# Reading the interface of a minibinder against a DUF3291 protein

A tryptophan on one of the target's helices marks this binding site, which also takes in a run of helical leucines, several arginines and neighbouring strands. The target is a DUF3291 domain-containing protein from Pseudomonadota, and its partner is a 64-residue minibinder.

Target sequence: MPVLSVTRLHVRSWRHVPVVLLATLRSAHQARRAEGNLAVAVLGDVKNTFWARSAWQNEDAMRAYIWSGVHRRIMSNLSTWCDEAAVAHWEAEKPEIQSWEEAHHYLQRYGREPVIDPSKHGTLAHAPPPRVRGWAHLRLK

Starting binder: SEEEYIEYEFGENGEYDAKQFKKIGRFALAVMKNMRPQYDKLKAAGYSFEKLVEIIRKALKKDQ

Predicted structure:
Amino acid sequence: MPVLSVTRLHVRSWRHVPVVLLATLRSAHQARRAEGNLAVAVLGDVKNTFWARSAWQNEDAMRAYIWSGVHRRIMSNLSTWCDEAAVAHWEAEKPEIQSWEEAHHYLQRYGREPVIDPSKHGTLAHAPPPRVRGWAHLRLK
Amino acid sequence: SEEEYIEYEFGENGEYDAKQFKKIGRFALAVMKNMRPQYDKLKAAGYSFEKLVEIIRKALKKDQ
Repeated sequence: MPVLSVTRLHVRSWRHVPVVLLATLRSAHQARRAEGNLAVAVLGDVKNTFWARSAWQNEDAMRAYIWSGVHRRIMSNLSTWCDEAAVAHWEAEKPEIQSWEEAHHYLQRYGREPVIDPSKHGTLAHAPPPRVRGWAHLRLK
Repeated sequence: SEEEYIEYEFGENGEYDAKQFKKIGRFALAVMKNMRPQYDKLKAAGYSFEKLVEIIRKALKKDQ
């Protein structure tokens, strides 16, 4: 069964934006090359927010990606760079997300909020939809 | 959908050509513009479009 993934990260301060941007690109590149990847796209949103969406042939393919390589190393630094995170993974027969607004809808519906900074926890339900402006989004596959 | 995307072709070893890195650089610049005042601070610190492309190239090459 195909699996869809949406992640939203809020960066703590302007000083971390370059490293998170690079991490987003590196992890998206890893995902594009990963066995079982069907799609991957990333977005730099307003208010220091980064989004990623991906589609996978099955959950095992997604797990192999998440816990390996660049993505694993990025996760170990997440609390240093970010203060909010929201993540959704779900099964779908049609592994397609057509827009960032749709990605936001799925995140609101299926999303979980890992505790990174307790003072910032509990914001998922009230998060605004993303704003896609110009070339601030990139589809790698 | 009216969303525009750029599909990149990557070599077996994950290498990118110069045109691909420039497209990635344009994405990075657009992201920075979305994240004001971060863009203004980075520009004041001396980051140019070409410098952003080179930083990305070096980082992605190390992942190969």

All structures and effects on binding here are computed, not measured, and reflect how a predictive model judges the interface. Each design is made from and compared with the reference, the best binder so far.

## 1. D63→W

Binder D63, in helix 3, lies against target R26 and forms a salt bridge with it. What does D63→W do?

Predicted binding stays about the same, and the starting binder remains the reference. W63 rests on target L25 and R26, and the pose shifts: binder A45 reaches target W14, while binder V31 and N34 lose contact with target G44. The new packing may offset these losses and the missing salt bridge.

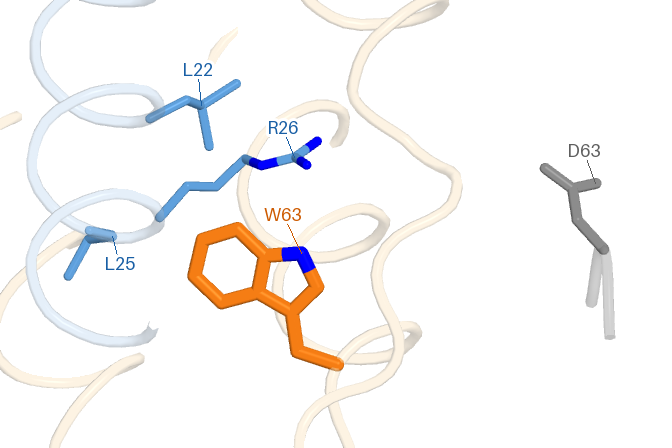
D63→W by target L22, L25 and R26, with the old binder laid onto the new pose (old side chain gray, new one orange, target blue). Dashes in these pictures mark polar contacts in a single prediction; only those that persist from model to model count as bonds in the text.

## 2. Q38→F

In helix 2, binder Q38 touches target W14 and V17 and hydrogen-bonds to N48. How does Q38→F fare?

It matches the reference in silico and is not kept. F38 meets target W14 and P18, apparently an even trade of polar contact for aromatic packing. Binder N34 also loses its hydrogen bond to target G44.

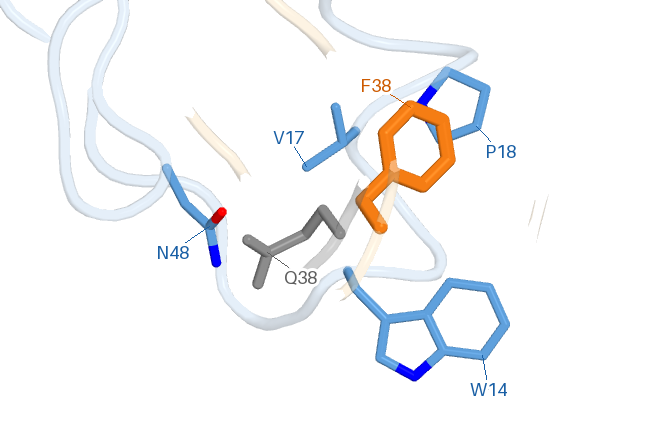
Q38→F with target W14, V17, P18 and N48.

## 3. Y16→L and F27→L

Binder loop residue Y16 touches and hydrogen-bonds to target H29. Binder F27, in helix 1, sits among target L21, L25, V42, A136, H137 and L138. What if both become leucine?

This design is predicted to bind more weakly, so the reference stands. It cannot be placed reliably on the target, leaving its contacts unknown. Leucine may underfill the largely hydrophobic pocket around binder F27, but the pair does not isolate either replacement.

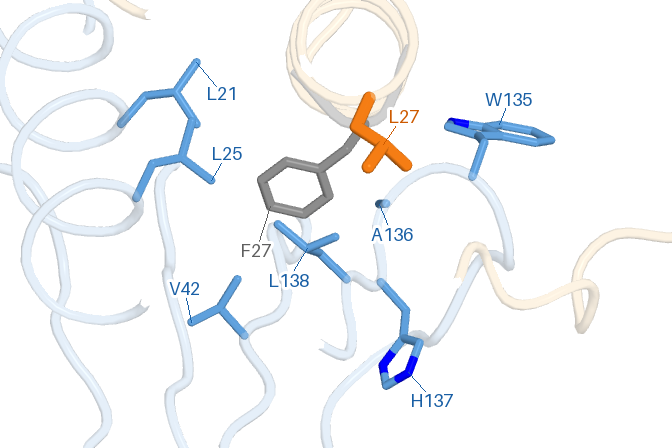
F27→L with target L21, L25, V42, W135, A136, H137 and L138.

## 4. N34→Y

Binder N34, in helix 1, hydrogen-bonds to the backbone of target G44 and leans on R133. What follows from N34→Y?

The design underperforms in silico and is set aside. No dependable binding pose emerges. Designs 1 and 2 lose the same hydrogen bond without a net penalty, so the bulk of the ring is the likelier problem.

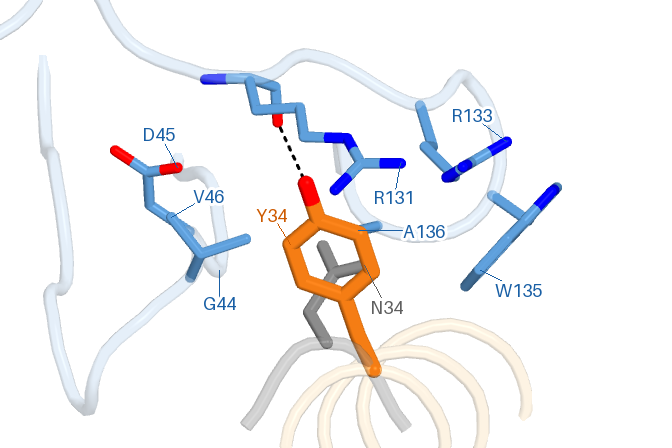
N34→Y with target G44, D45, V46, R131, R133, W135 and A136.

## 5. K41→Y

Binder K41, in helix 2, lies along target W14. Does K41→Y change the prediction?

Not appreciably, and the reference is unchanged. Y41 also contacts target W14, while binder N34 loses its bond to target G44. Lysine's hydrocarbon stem may already supply much of the surface that a ring offers.

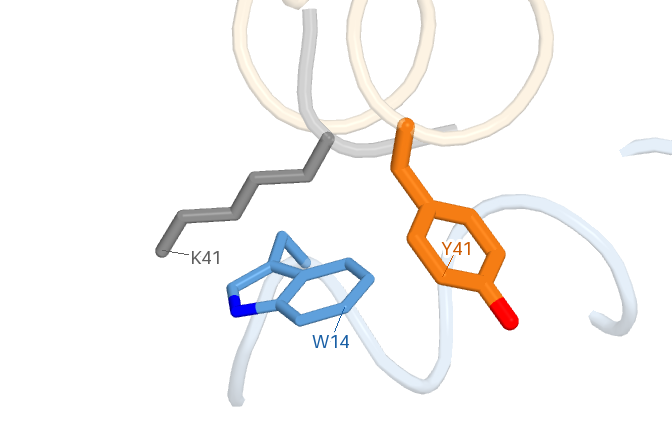
K41→Y beside target W14.

## 6. E3→D and Y8→L

In the binder's N-terminal loop, E3 forms a salt bridge with target R53 and touches H137, while binder Y8 has no consistent partner. What do E3→D and Y8→L do together?

The design is expected to be a far stronger binder and becomes the reference, carrying both replacements forward. D3 hydrogen-bonds to the backbone of target W100 and touches V132. Binder L8 nestles against target L138 and L140 and makes a backbone-to-backbone hydrogen bond with R139.

Between them, binder Y5 now meets target H137, and the backbone of binder I6 bonds to those of target H137 and R139. The loop appears to pair with the target strand as if extending a sheet. That plausibly explains the large gain, though neither replacement can be credited alone.

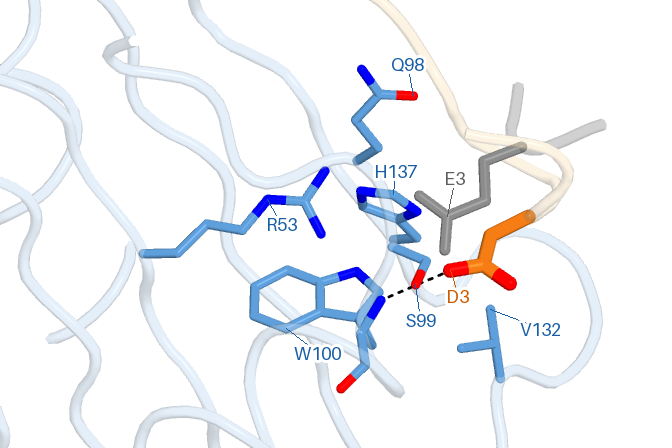
E3→D with target R53, Q98, S99, W100, V132 and H137.

## 7. L42→F

Binder L42, in helix 2, touches target P18 in the starting complex but has no persistent target contact in the reference. What comes of L42→F?

It outperforms the reference in silico and is carried forward. F42 has no persistent target contact either, and binder F27 loses touch with target L21. The contacts do not explain this gain.

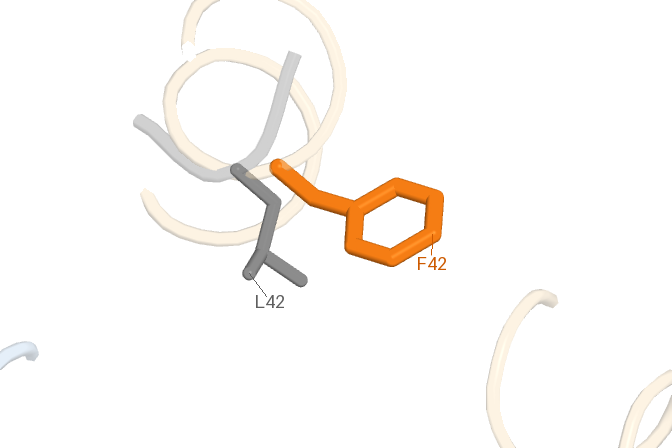
L42→F, with no target residue near enough to draw.

## 8. N34→D and Q38→F

Binder N34 now bonds to the backbone of target G44 and touches V46, while binder Q38 rests on target V17 and P18. How do N34→D and Q38→F fare as a pair?

Weaker binding is predicted, and neither is kept. D34 forms a salt bridge with target R133, and F38 meets target W14 and P18. Binder V31, however, loses target L21 and G44, and the backbone of binder G14 loses its bond to target R32. Since Q38→F alone is neutral on the starting binder, suspicion falls on the short, charged aspartate, which is not tested by itself.

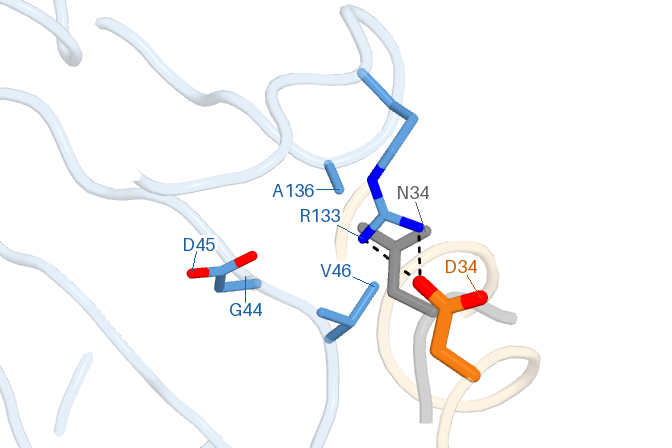
N34→D with target G44, D45, V46, R133 and A136.

## 9. Y16→L

Binder Y16 still touches and hydrogen-bonds to target H29. What does Y16→L do on its own?

The design is predicted to bind more tightly and takes over as the reference. L16 only grazes target H29, but binder F10 gains contact with target H29 and L140, and binder A59 with target L22. Binder G14 and L60 lose their links to target R32 and L25, respectively.

The smaller side chain may let F10 settle against the target. The result also points to F27→L as the liability in design 3, although the backgrounds differ.

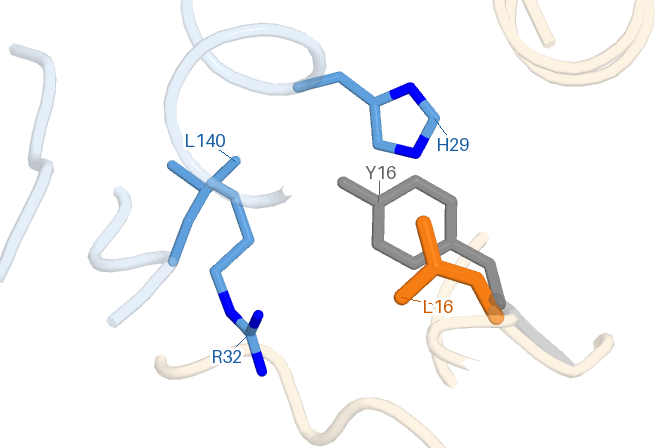
Y16→L near target H29, R32 and L140.

## 10. N34→E

Binder N34 retains its hydrogen bond to the backbone of target G44. What is expected of N34→E?

Modelled binding is essentially unchanged, so asparagine stays. E34 instead lies against target R133 and forms a salt bridge. Longer than aspartate and slimmer than tyrosine, glutamate may reach the arginine without disturbing nearby packing.

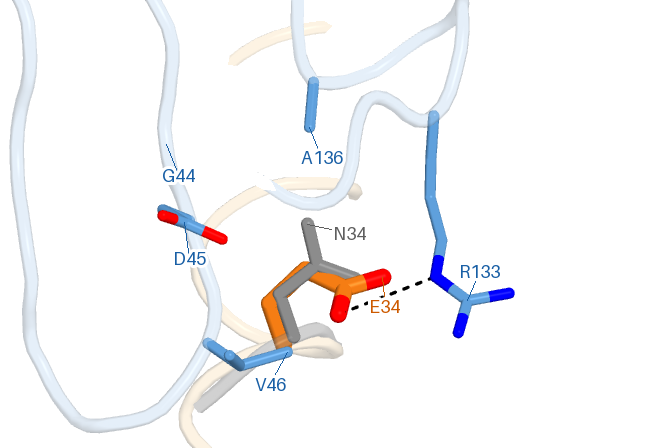
N34→E with target G44, D45, V46, R133 and A136.

## 11. M35→N

Binder M35, in the loop after helix 1, fits among target V17, G44, N48, T49 and F50. How does M35→N compare?

It comes out level in silico and is not adopted. N35 hydrogen-bonds to the backbones of target D45, K47 and N48, which may compensate for the lost packing. Binder L60 regains target L25 as binder A59 leaves target L22.

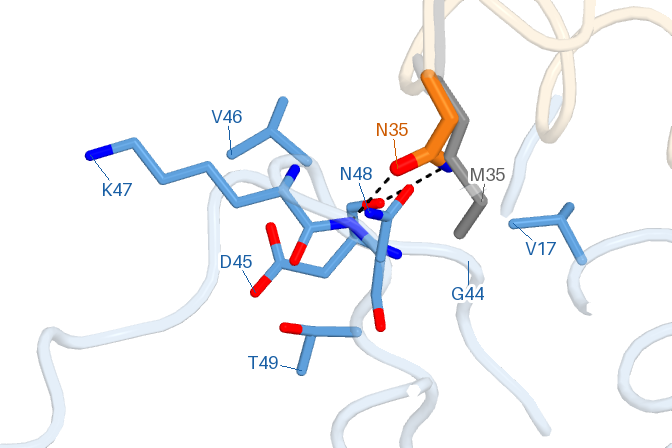
M35→N with target V17, G44, D45, V46, K47, N48 and T49.

## 12. M35→S and Q38→F

Binder M35 occupies that same niche, with binder Q38 nearby on target V17 and P18. What happens with M35→S and Q38→F?

Predicted binding hardly moves, and the reference holds. S35 touches target V17 and hydrogen-bonds to N48, while F38 keeps the glutamine's partners. Binder V31 loses target G44 and A136, and binder L60 gains target L25. A polar contact may again stand in for methionine's bulk.

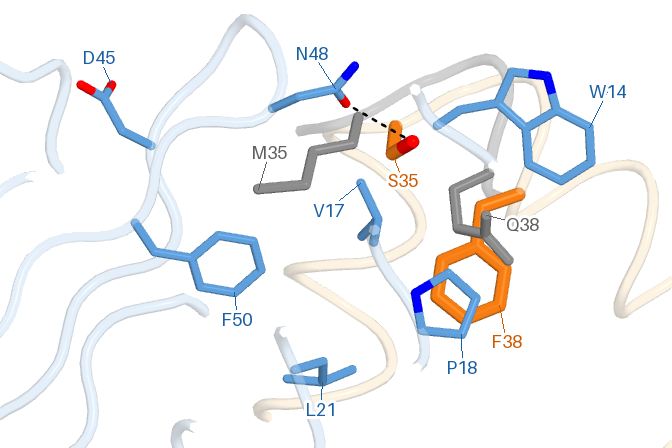
M35→S and Q38→F with target W14, V17, P18, L21, D45, N48 and F50.

## 13. E15→Q and Q64→M

Binder loop residue E15 has no regular target partner, and the binder's terminal Q64 touches target H29. Do E15→Q and Q64→M matter?

The design is expected to bind about as well as the reference, which stays. Q15 remains unengaged and M64 still touches target H29, so neither seems to add much. In binder helix 3, I55 takes over from A59 on target L22, and binder L60 reaches target L25.

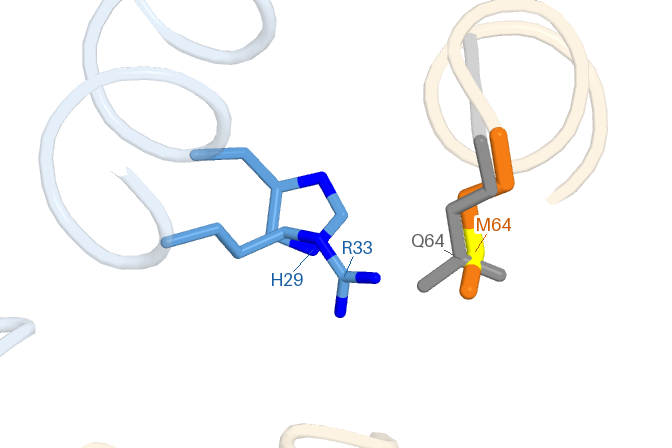
Q64→M near target H29 and R33.

## 14. F10→Y

Binder loop residue F10 sits against target H29, R32 and L140. What does adding a hydroxyl through F10→Y do?

It makes little computed difference and is not retained. Y10 keeps those partners, hydrogen-bonds to target H29 and reaches R33, while a few contacts shift elsewhere. The shared ring probably does the work, as an exposed hydrogen bond must compete with water.

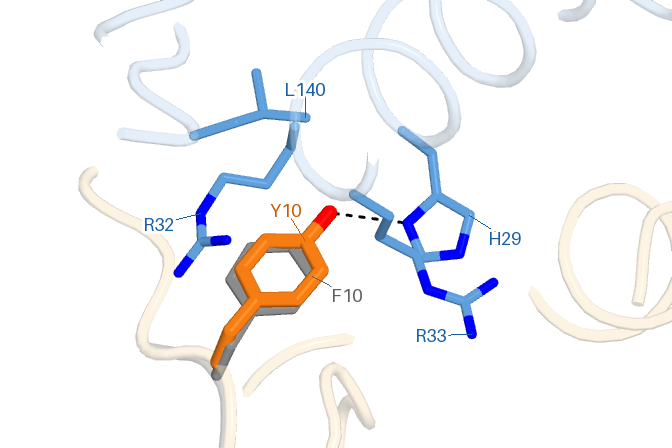
F10→Y with target H29, R32, R33 and L140.

## 15. Q38→M

Binder Q38 rests on target V17 and P18. Where does Q38→M rank?

The design roughly ties with the reference in silico, so glutamine remains. M38 touches the same residues, and binder helix 3 rearranges its contacts with target L22, L25 and R26. Position 38 seems to accept polar and nonpolar side chains alike.

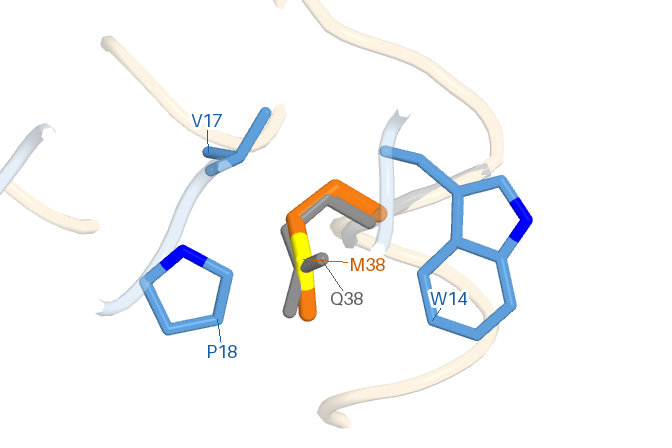
Q38→M with target W14, V17 and P18.

## 16. A59→K

Binder A59, in helix 3, touches target L22. What is the effect of A59→K?

Similar binding is predicted, and alanine is kept. K59 still contacts target L22, presumably through its stem, with the charge left in solvent.

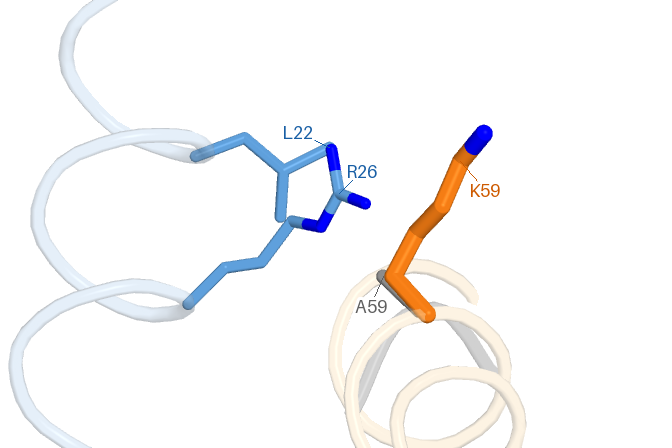
A59→K beside target L22 and R26.

## What the predictions favor

The best binder overall is design 9, which carries E3→D, Y8→L, Y16→L and L42→F. It is predicted to bind far more tightly than the starting binder, and its interface is modelled with confidence.

Its sequence: SEDEYIELEFGENGELDAKQFKKIGRFALAVMKNMRPQYDKFKAAGYSFEKLVEIIRKALKKDQ

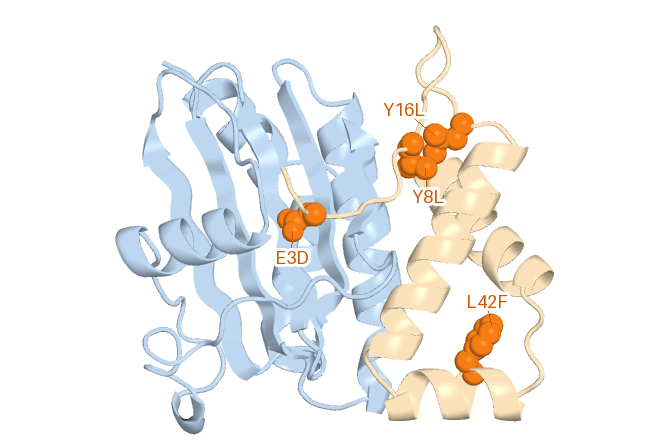
The final complex, with the target pale blue, the binder pale orange and side chains that differ from the start as orange spheres.

Above all, the predictions favor a binder N-terminus that pairs its backbone with the target strand from H137 to L140. This arrangement appears with a short acid at binder position 3 and leucine at 8 together, and binder E7 adds a salt bridge to target R139.

Hydrophobic packing supports it. Binder F27 and V31 fit between the target's helix and strands, while binder I24 and I56 cover target L25. Either phenylalanine or tyrosine serves at binder position 10, against target H29, R32 and L140. Leucine is favored over tyrosine at binder position 16, and phenylalanine over leucine at 42, though neither has much direct target contact.

Binder positions 35, 38, 41, 59 and 63 tolerate quite different side chains, with no predicted gain from added aromatic or hydrophobic surface where it is tried. Position 34 is more selective, accepting asparagine or glutamate. The predictions argue against tyrosine there and, less certainly because each is tried only in a pair, against aspartate at 34 and leucine at 27.